The target was the class IV adenylate cyclase of a Spirochaetota bacterium.

Target sequence: MLEVEIKSRCSDLDGVKKTIVESGGTFISTEVEEDWYFNHPGRDFGKTDEALRIRKVNDMVFCTYKGPKLGGKTKTRFEKEVQIHDAVAMQEILQKLGFILYGTVQKKRDVYLLNEVTICCDDVKGLGTFVELEMISNNKEEAEKRLFALAEKLGLSDFITTSYLEMVKGE

Starting minibinder sequence: MTVRELLERLGFTDVDNVLADLSSFAVRFRFRLGELASDSESKAEGKALHNQVIALIRESGGDPDVELPPSVAAFLAEQDERRRR

Here is the predicted structure of the unmutated complex.
Amino acid sequence: MLEVEIKSRCSDLDGVKKTIVESGGTFISTEVEEDWYFNHPGRDFGKTDEALRIRKVNDMVFCTYKGPKLGGKTKTRFEKEVQIHDAVAMQEILQKLGFILYGTVQKKRDVYLLNEVTICCDDVKGLGTFVELEMISNNKEEAEKRLFALAEKLGLSDFITTSYLEMVKGE
Amino acid sequence: MTVRELLERLGFTDVDNVLADLSSFAVRFRFRLGELASDSESKAEGKALHNQVIALIRESGGDPDVELPPSVAAFLAEQDERRRR
Repeated sequence: MLEVEIKSRCSDLDGVKKTIVESGGTFISTEVEEDWYFNHPGRDFGKTDEALRIRKVNDMVFCTYKGPKLGGKTKTRFEKEVQIHDAVAMQEILQKLGFILYGTVQKKRDVYLLNEVTICCDDVKGLGTFVELEMISNNKEEAEKRLFALAEKLGLSDFITTSYLEMVKGE
Repeated sequence: MTVRELLERLGFTDVDNVLADLSSFAVRFRFRLGELASDSESKAEGKALHNQVIALIRESGGDPDVELPPSVAAFLAEQDERRRR
């Protein structure tokens, strides 16, 4: 099954969270994340549809690589994430290999589960507040219909398709 | 399979203390499941599974002996098979 998601700007995260809980949703976690995204001058990950990231979350650090989407009908990509002990040391290794720090994203994310939908209430430094709704499905159109119906019940109406990294870089 | 059995299989020690701080545990558990995946589909399935397990633990009052859905064992078996290839 593939991940289907929608994202909306939202000026009232507390109101959305209250509605989620009143609707029978369950709080899952709060994550404070600082992501360091890297690019390579000779490869340009924006053109190749790749991502390389060091993510700091709580007392943990992770290194993640996401490969390009494969094939026409499938949107699956190679993806690996591994915990590391030292973000700065890993950054130094990547820089010696020719990678450059391309952008950073800092956010506080509150995660809820309502039925089969994951709802993320995000406060993104320098960008404002957002709600992401996501679920796994074999039917993208049916899933999107369900996600937009729930978003309407949450009072969301300002949908966007840009990533936080794209917003930070002005893309 | 129980929550305790899952956590021990994933390398968590001292399960009762780990579950006493469920907010901290939930984030660690998500990433431990994420490390098993090798593609975006498996990672999305692992994330969905993580959220269901955490919700179940919260609804049980943090009971490590609560029984998990069969899909948990199926996901682990699928990731084990993929890692051997």

All structures and mutational effects were computed, not measured by experiment.

In the computational screen, D to A at position 39 with K to F at position 47 was predicted to weaken binding greatly. The binder's K47, on helix 3, had formed salt bridges with target E3 and E134, whereas phenylalanine found no lasting partner. Loop residue 39 left target T76, and the binder shifted. Losing the charge pairing probably hurt, although the mutations were not tested separately. The starting design remained the parent.

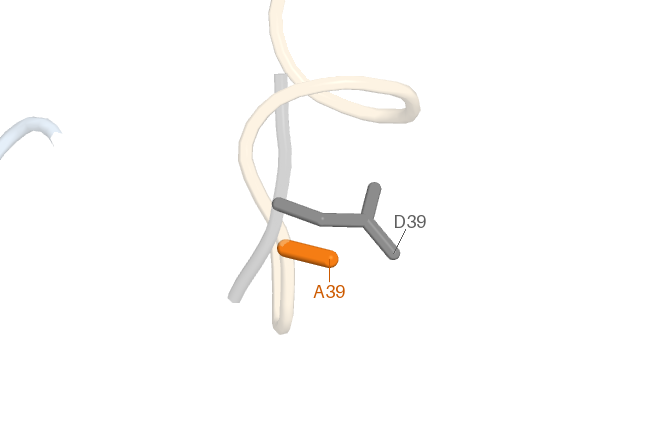
D to A at position 39, with the old binder overlaid on the new pose, the old side chain gray and the new orange; target residues, otherwise blue, are too distant to appear. Here and below, any dashes link polar atoms that lie close in one sampled model; the text counts only contacts that most of the models share.

The predicted affinity of the design with F to W at position 31 and A to P at position 37 came out far behind the parent's. On binder helix 2, F31 had nestled against target R55, V57, F62 and E81. Tryptophan met only target F62 and Q83, suggesting that its larger ring fitted poorly. Binder residue 37 stayed marginal to the interface.

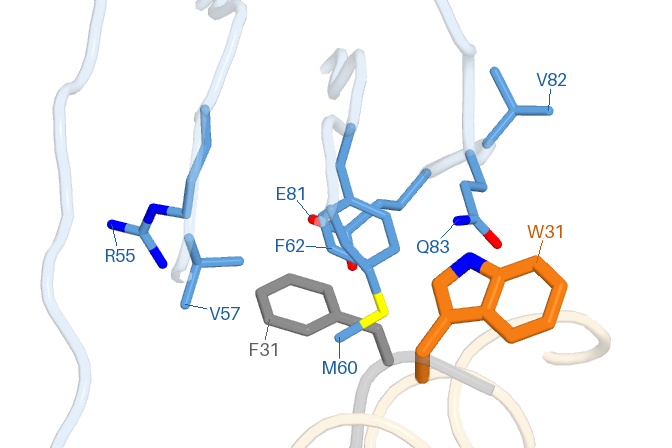
F to W at position 31, with target R55, V57, F62, E81 and Q83.

Following S to T at position 38 and E to Y at position 41, the modelled complex showed impaired binding. The binder's S38 had hydrogen-bonded to target K80 and, backbone to backbone, to E79. Threonine kept neither bond, perhaps because its branched side chain disturbed the loop. Binder Y41 still touched target M1 but lost glutamate's bond to that backbone and its contact with L2.

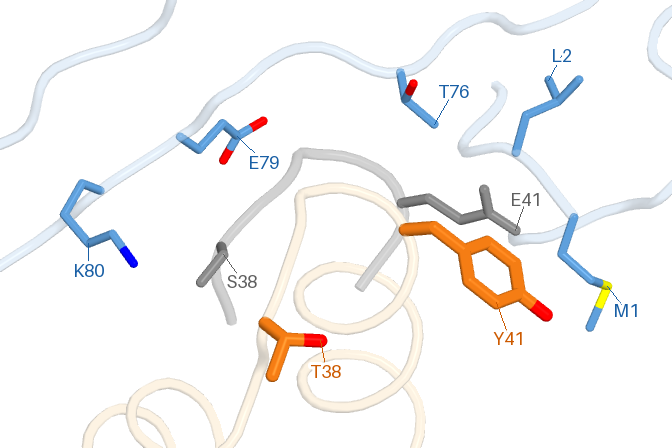
E to Y at position 41 and S to T at position 38, with target M1, L2, E79 and K80.

With V to W at position 27 and E to D at position 35 in place, predicted binding was weaker than the parent's. Binder W27 added target T30, V57 and N58 to valine's contacts with E31 and M60. The shorter D35, however, no longer reached target V82 or the backbone of Q83, a loss that may have outweighed any gain.

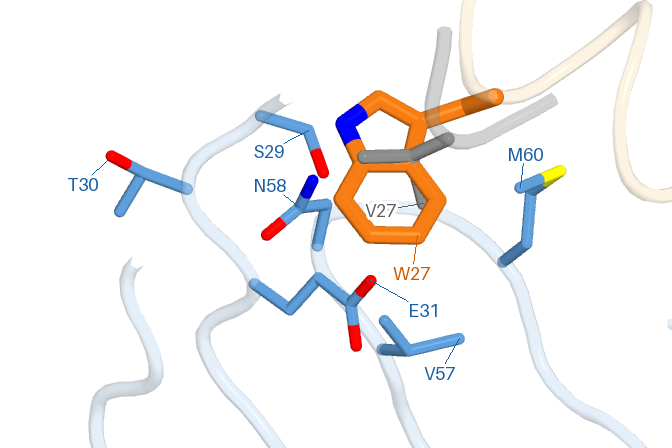
V to W at position 27, with target T30, E31, V57, N58 and M60.

Carrying E to M at position 35 and A to R at position 55, the binder was expected to bind more strongly than the parent. Methionine gave up a hydrogen bond to the target's Q83 backbone but lay across F62, E81, V82 and Q83. A flexible, uncharged chain plausibly suited this partly hydrophobic patch beside an acid. Binder residue 55 exchanged contact with target T26 for a bond to the N115 backbone. This design became the parent.

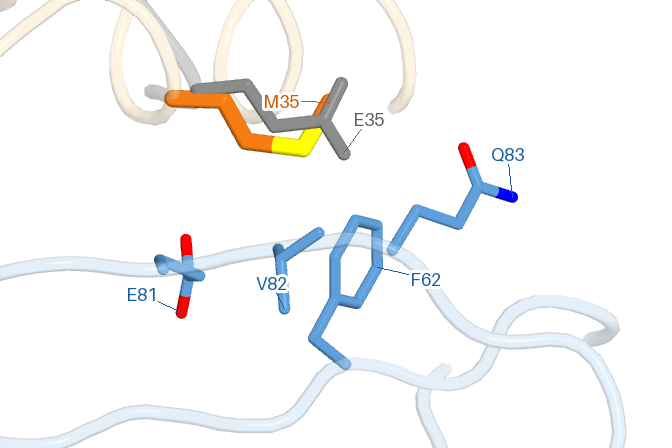
E to M at position 35, with target F62, E81, V82 and Q83.

D to A at position 39 with S to P at position 40 was predicted to weaken binding. The binder's S40 had hydrogen-bonded to the backbone of target R77. Proline, lacking both an amide hydrogen and a hydroxyl, merely rested against T76 and R77. Binder S38 also lost its backbone bond to target E79, and A39 let go of target T76.

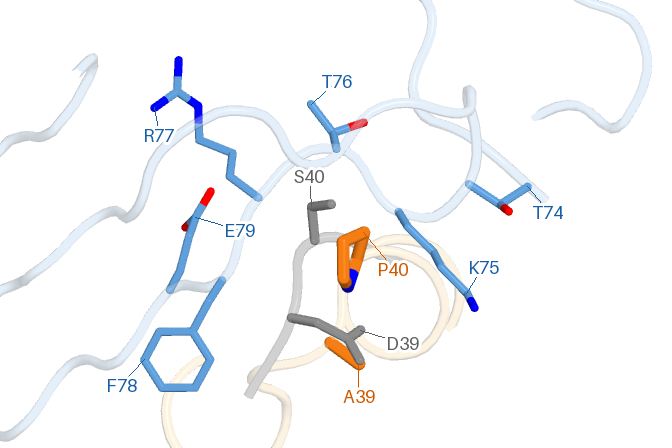
S to P at position 40 and D to A at position 39, with target T76, R77 and E79.

In computed affinity, the design with F to Y at position 31, S to P at position 40 and K to A at position 47 trailed the parent. Binder Y31 gained a hydrogen bond to target R55, but P40 forfeited the bonds to target R77, and A47 the salt bridges to target E3 and E134. Those losses could have masked any contribution from tyrosine.

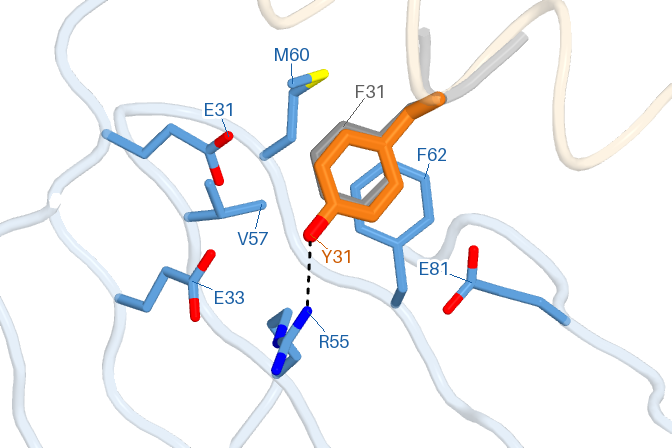
F to Y at position 31, with target R55, V57, F62 and E81.

After R to K at position 30 and R to F at position 55, modelled binding was essentially unchanged, and the parent was kept. Lysine preserved the positive charge and the salt bridge to target E31. Phenylalanine lost the bond to the target's N115 backbone, which suggested that this bond mattered little.

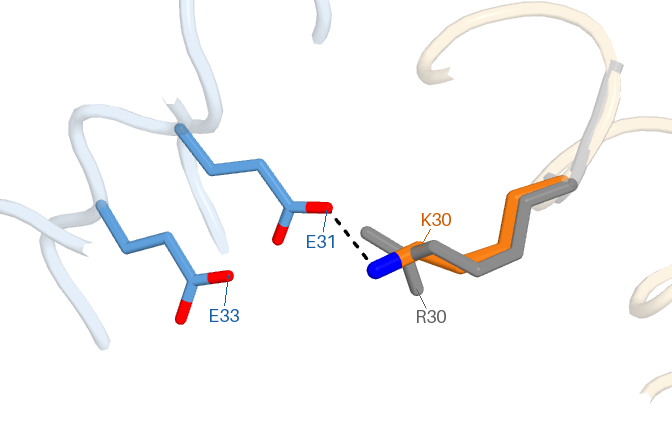
R to K at position 30, with target E31 and E33.

With L to F at position 22 and R to I at position 58, predicted binding was stronger than the parent's. Binder residue 22 only grazed target I28 before and after. Isoleucine lost arginine's bond to the target's F27 backbone and just brushed T26 and I28. Elsewhere, binder S23 gained contact with target S29 and a bond to the T30 backbone, but the mutated residues' own contacts did not explain the improvement. Both mutations were carried forward.

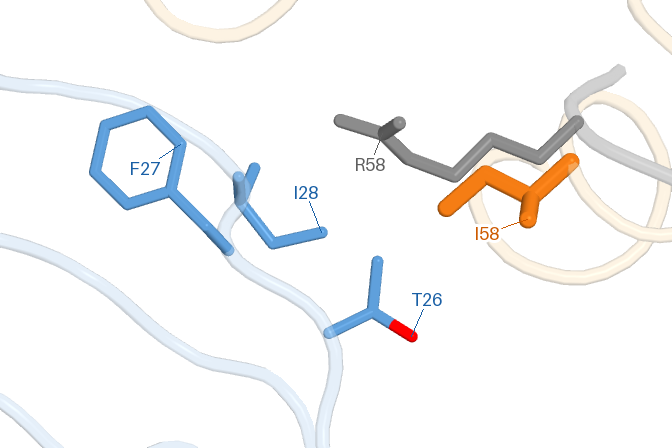
R to I at position 58, with target T26, F27 and I28.

Bearing R to G at position 28 and K to R at position 47, the binder was expected to bind much like the parent, which was retained. Arginine reproduced lysine's salt bridges to target E3 and E134 and its contact with I136, so either cation seemed to serve. Glycine largely released target M60, while binder V27 moved into contact with it.

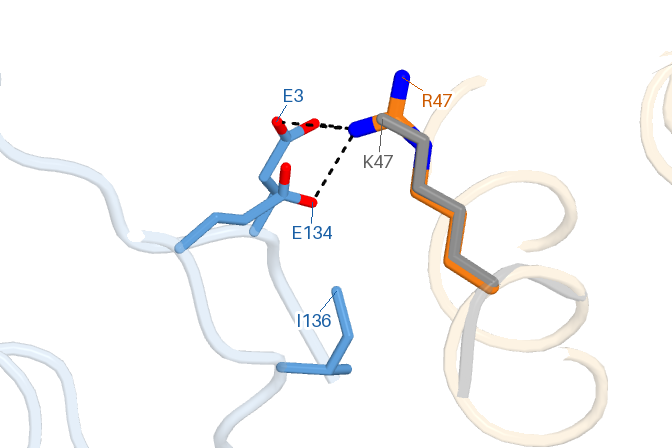
K to R at position 47, with target E3, E134 and I136.

S to D at position 40 with R to A at position 55 was predicted to leave binding about the same, and neither was adopted. Unlike proline, aspartate kept the hydrogen bonds to target R77, although it brought a negative charge near target E79. Alanine gave up arginine's packing against target L113 and N115 at little apparent cost.

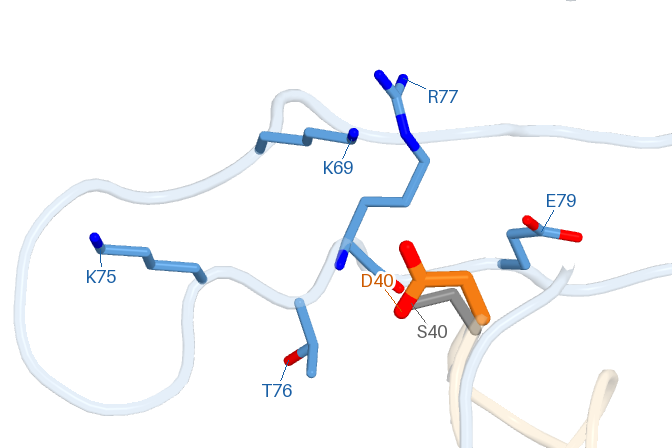
S to D at position 40, with target T76, R77 and E79.

The computed affinity of the design with S to G at position 23 and I to F at position 54 came out level with the parent's. Glycine lost serine's hold on target S29 and T30, while phenylalanine settled against target I28, which isoleucine had only skimmed. The effects may have cancelled or both been small. The parent stood.

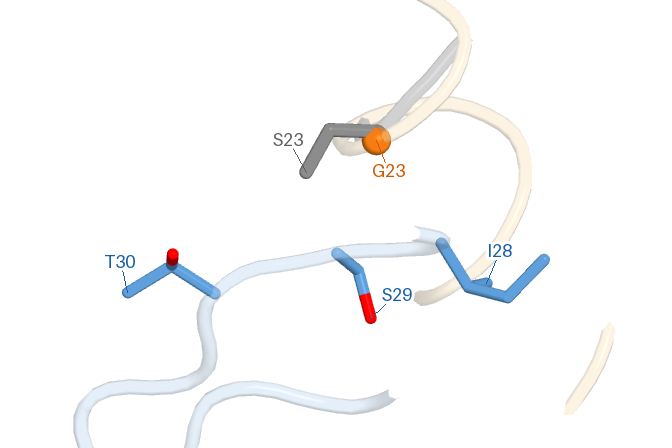
S to G at position 23, with target I28, S29 and T30.

Following F to Y at position 31, L to V at position 49 and H to Y at position 50, the modelled complex showed improved binding. Binder Y31 kept the ring's contacts with target R55, V57, F62 and E81 and added a hydrogen bond to that arginine. Binder residue 49 remained off the interface, and Y50 came only lightly against target I28. The new bond was the likeliest cause, though it was not isolated. This design became the parent.

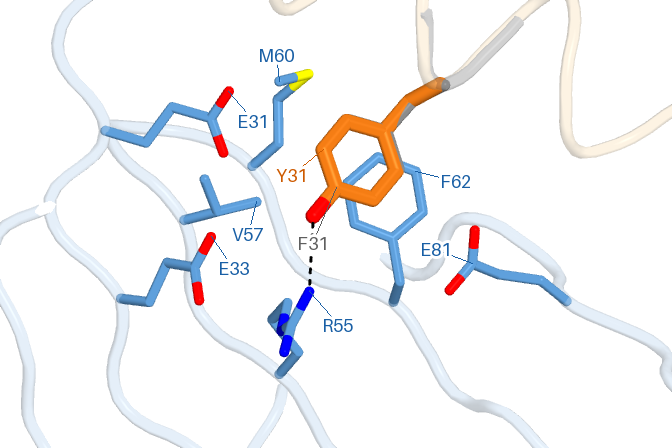
F to Y at position 31, with target R55, V57, F62 and E81.

With F to Y at position 22, Y to V at position 31 and I to M at position 54, predicted binding was weaker than the parent's. Valine retained only target F62, apparently being too small to fill the aromatic ring's site. Binder Y22 traded packing on target I28 for a bond to the F27 backbone. Binder M54 took up target I28, while binder S23 lost its contacts.

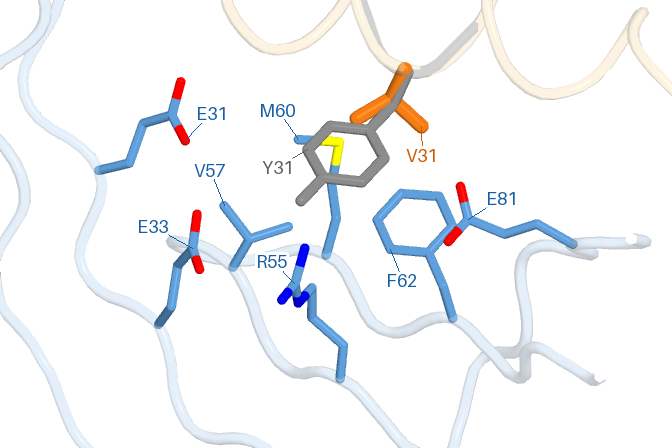
Y to V at position 31, with target R55, V57, F62 and E81.

Carrying F to I at position 22, M to W at position 35 and K to S at position 43, the design was expected to be a weaker binder than the parent. Each mutation removed something. Isoleucine lost target I28, serine lost the salt bridge to target E81, and tryptophan, perhaps too bulky and rigid, abandoned nearly all of methionine's patch.

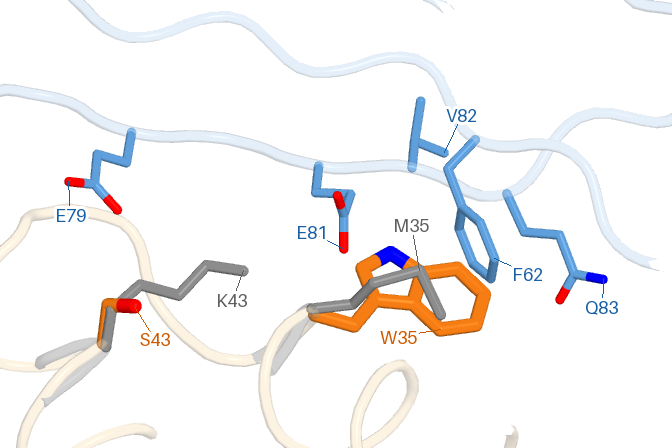
M to W at position 35 and K to S at position 43, with target F62, E79, E81, V82 and Q83.

V to H at position 27 with N to F at position 51 was predicted to weaken binding. Where valine had simply touched target E31, histidine hydrogen-bonded to E31 and N58 and reached V57 and M60. Phenylalanine sat more closely against target L113 and T118. Binder F22, however, lost target I28, and binder S23 switched its bond from target T30 to I28. The contacts gave no clear explanation for the decline.

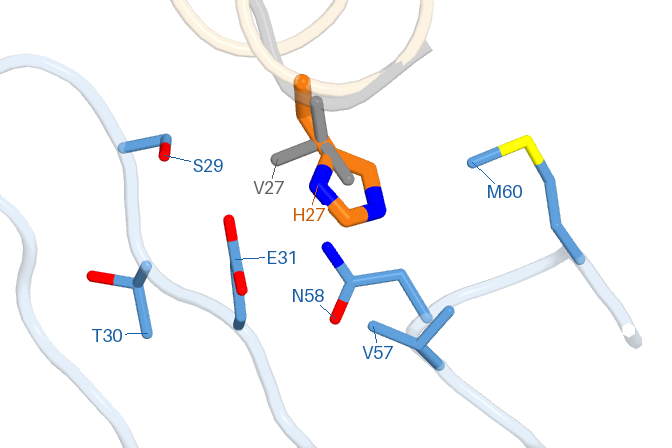
V to H at position 27, with target E31, V57, N58 and M60.

In predicted affinity, the design with R to V at position 30 and A to K at position 48 came out even with the parent, which was kept. Valine lost the salt bridge to target E31, and binder K43 lost its own to target E81. Binder K48 maintained contact with target I136 and added M1, possibly compensating.

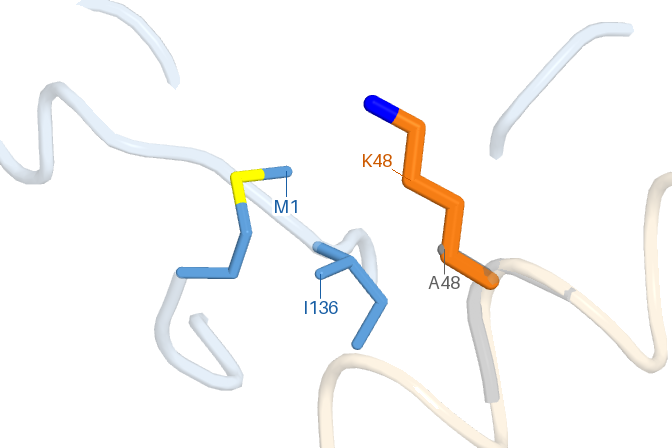
A to K at position 48, with target M1 and I136.

The best design carried the new residues F22, Y31, M35, V49, Y50, R55 and I58, and was predicted to bind far better than the starting binder.

Final sequence: MTVRELLERLGFTDVDNVLADFSSFAVRFRYRLGMLASDSESKAEGKAVYNQVIRLIIESGGDPDVELPPSVAAFLAEQDERRRR

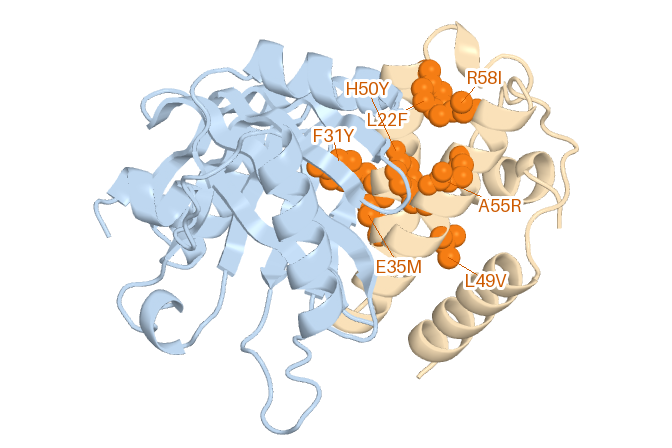
The final complex, with the target pale blue, the binder pale orange and side chains that differ from the start as orange spheres.

The predictions favored a binder whose helix 2 placed a single aromatic ring, preferably tyrosine, at position 31 against target R55, V57, F62 and E81, and a flexible, nonpolar methionine at position 35 over target F62 and E81 to Q83. On helix 3 they favored lysine or arginine at position 47, paired with target E3 and E134. Between these anchors, serine at position 38 and serine or aspartate at position 40 preserved backbone bonds to target E79 and R77. Binder positions 23, 28, 30 and 55 appeared more tolerant.

Because mutations came in groups, these preferences remain inferences. The predictions disfavored designs with tryptophan or valine at position 31, aspartate or tryptophan at 35, threonine at 38, alanine at 39, proline at 40 or an uncharged residue at 47. Designs with larger residues at position 27 also fell behind, despite touching more of the target there.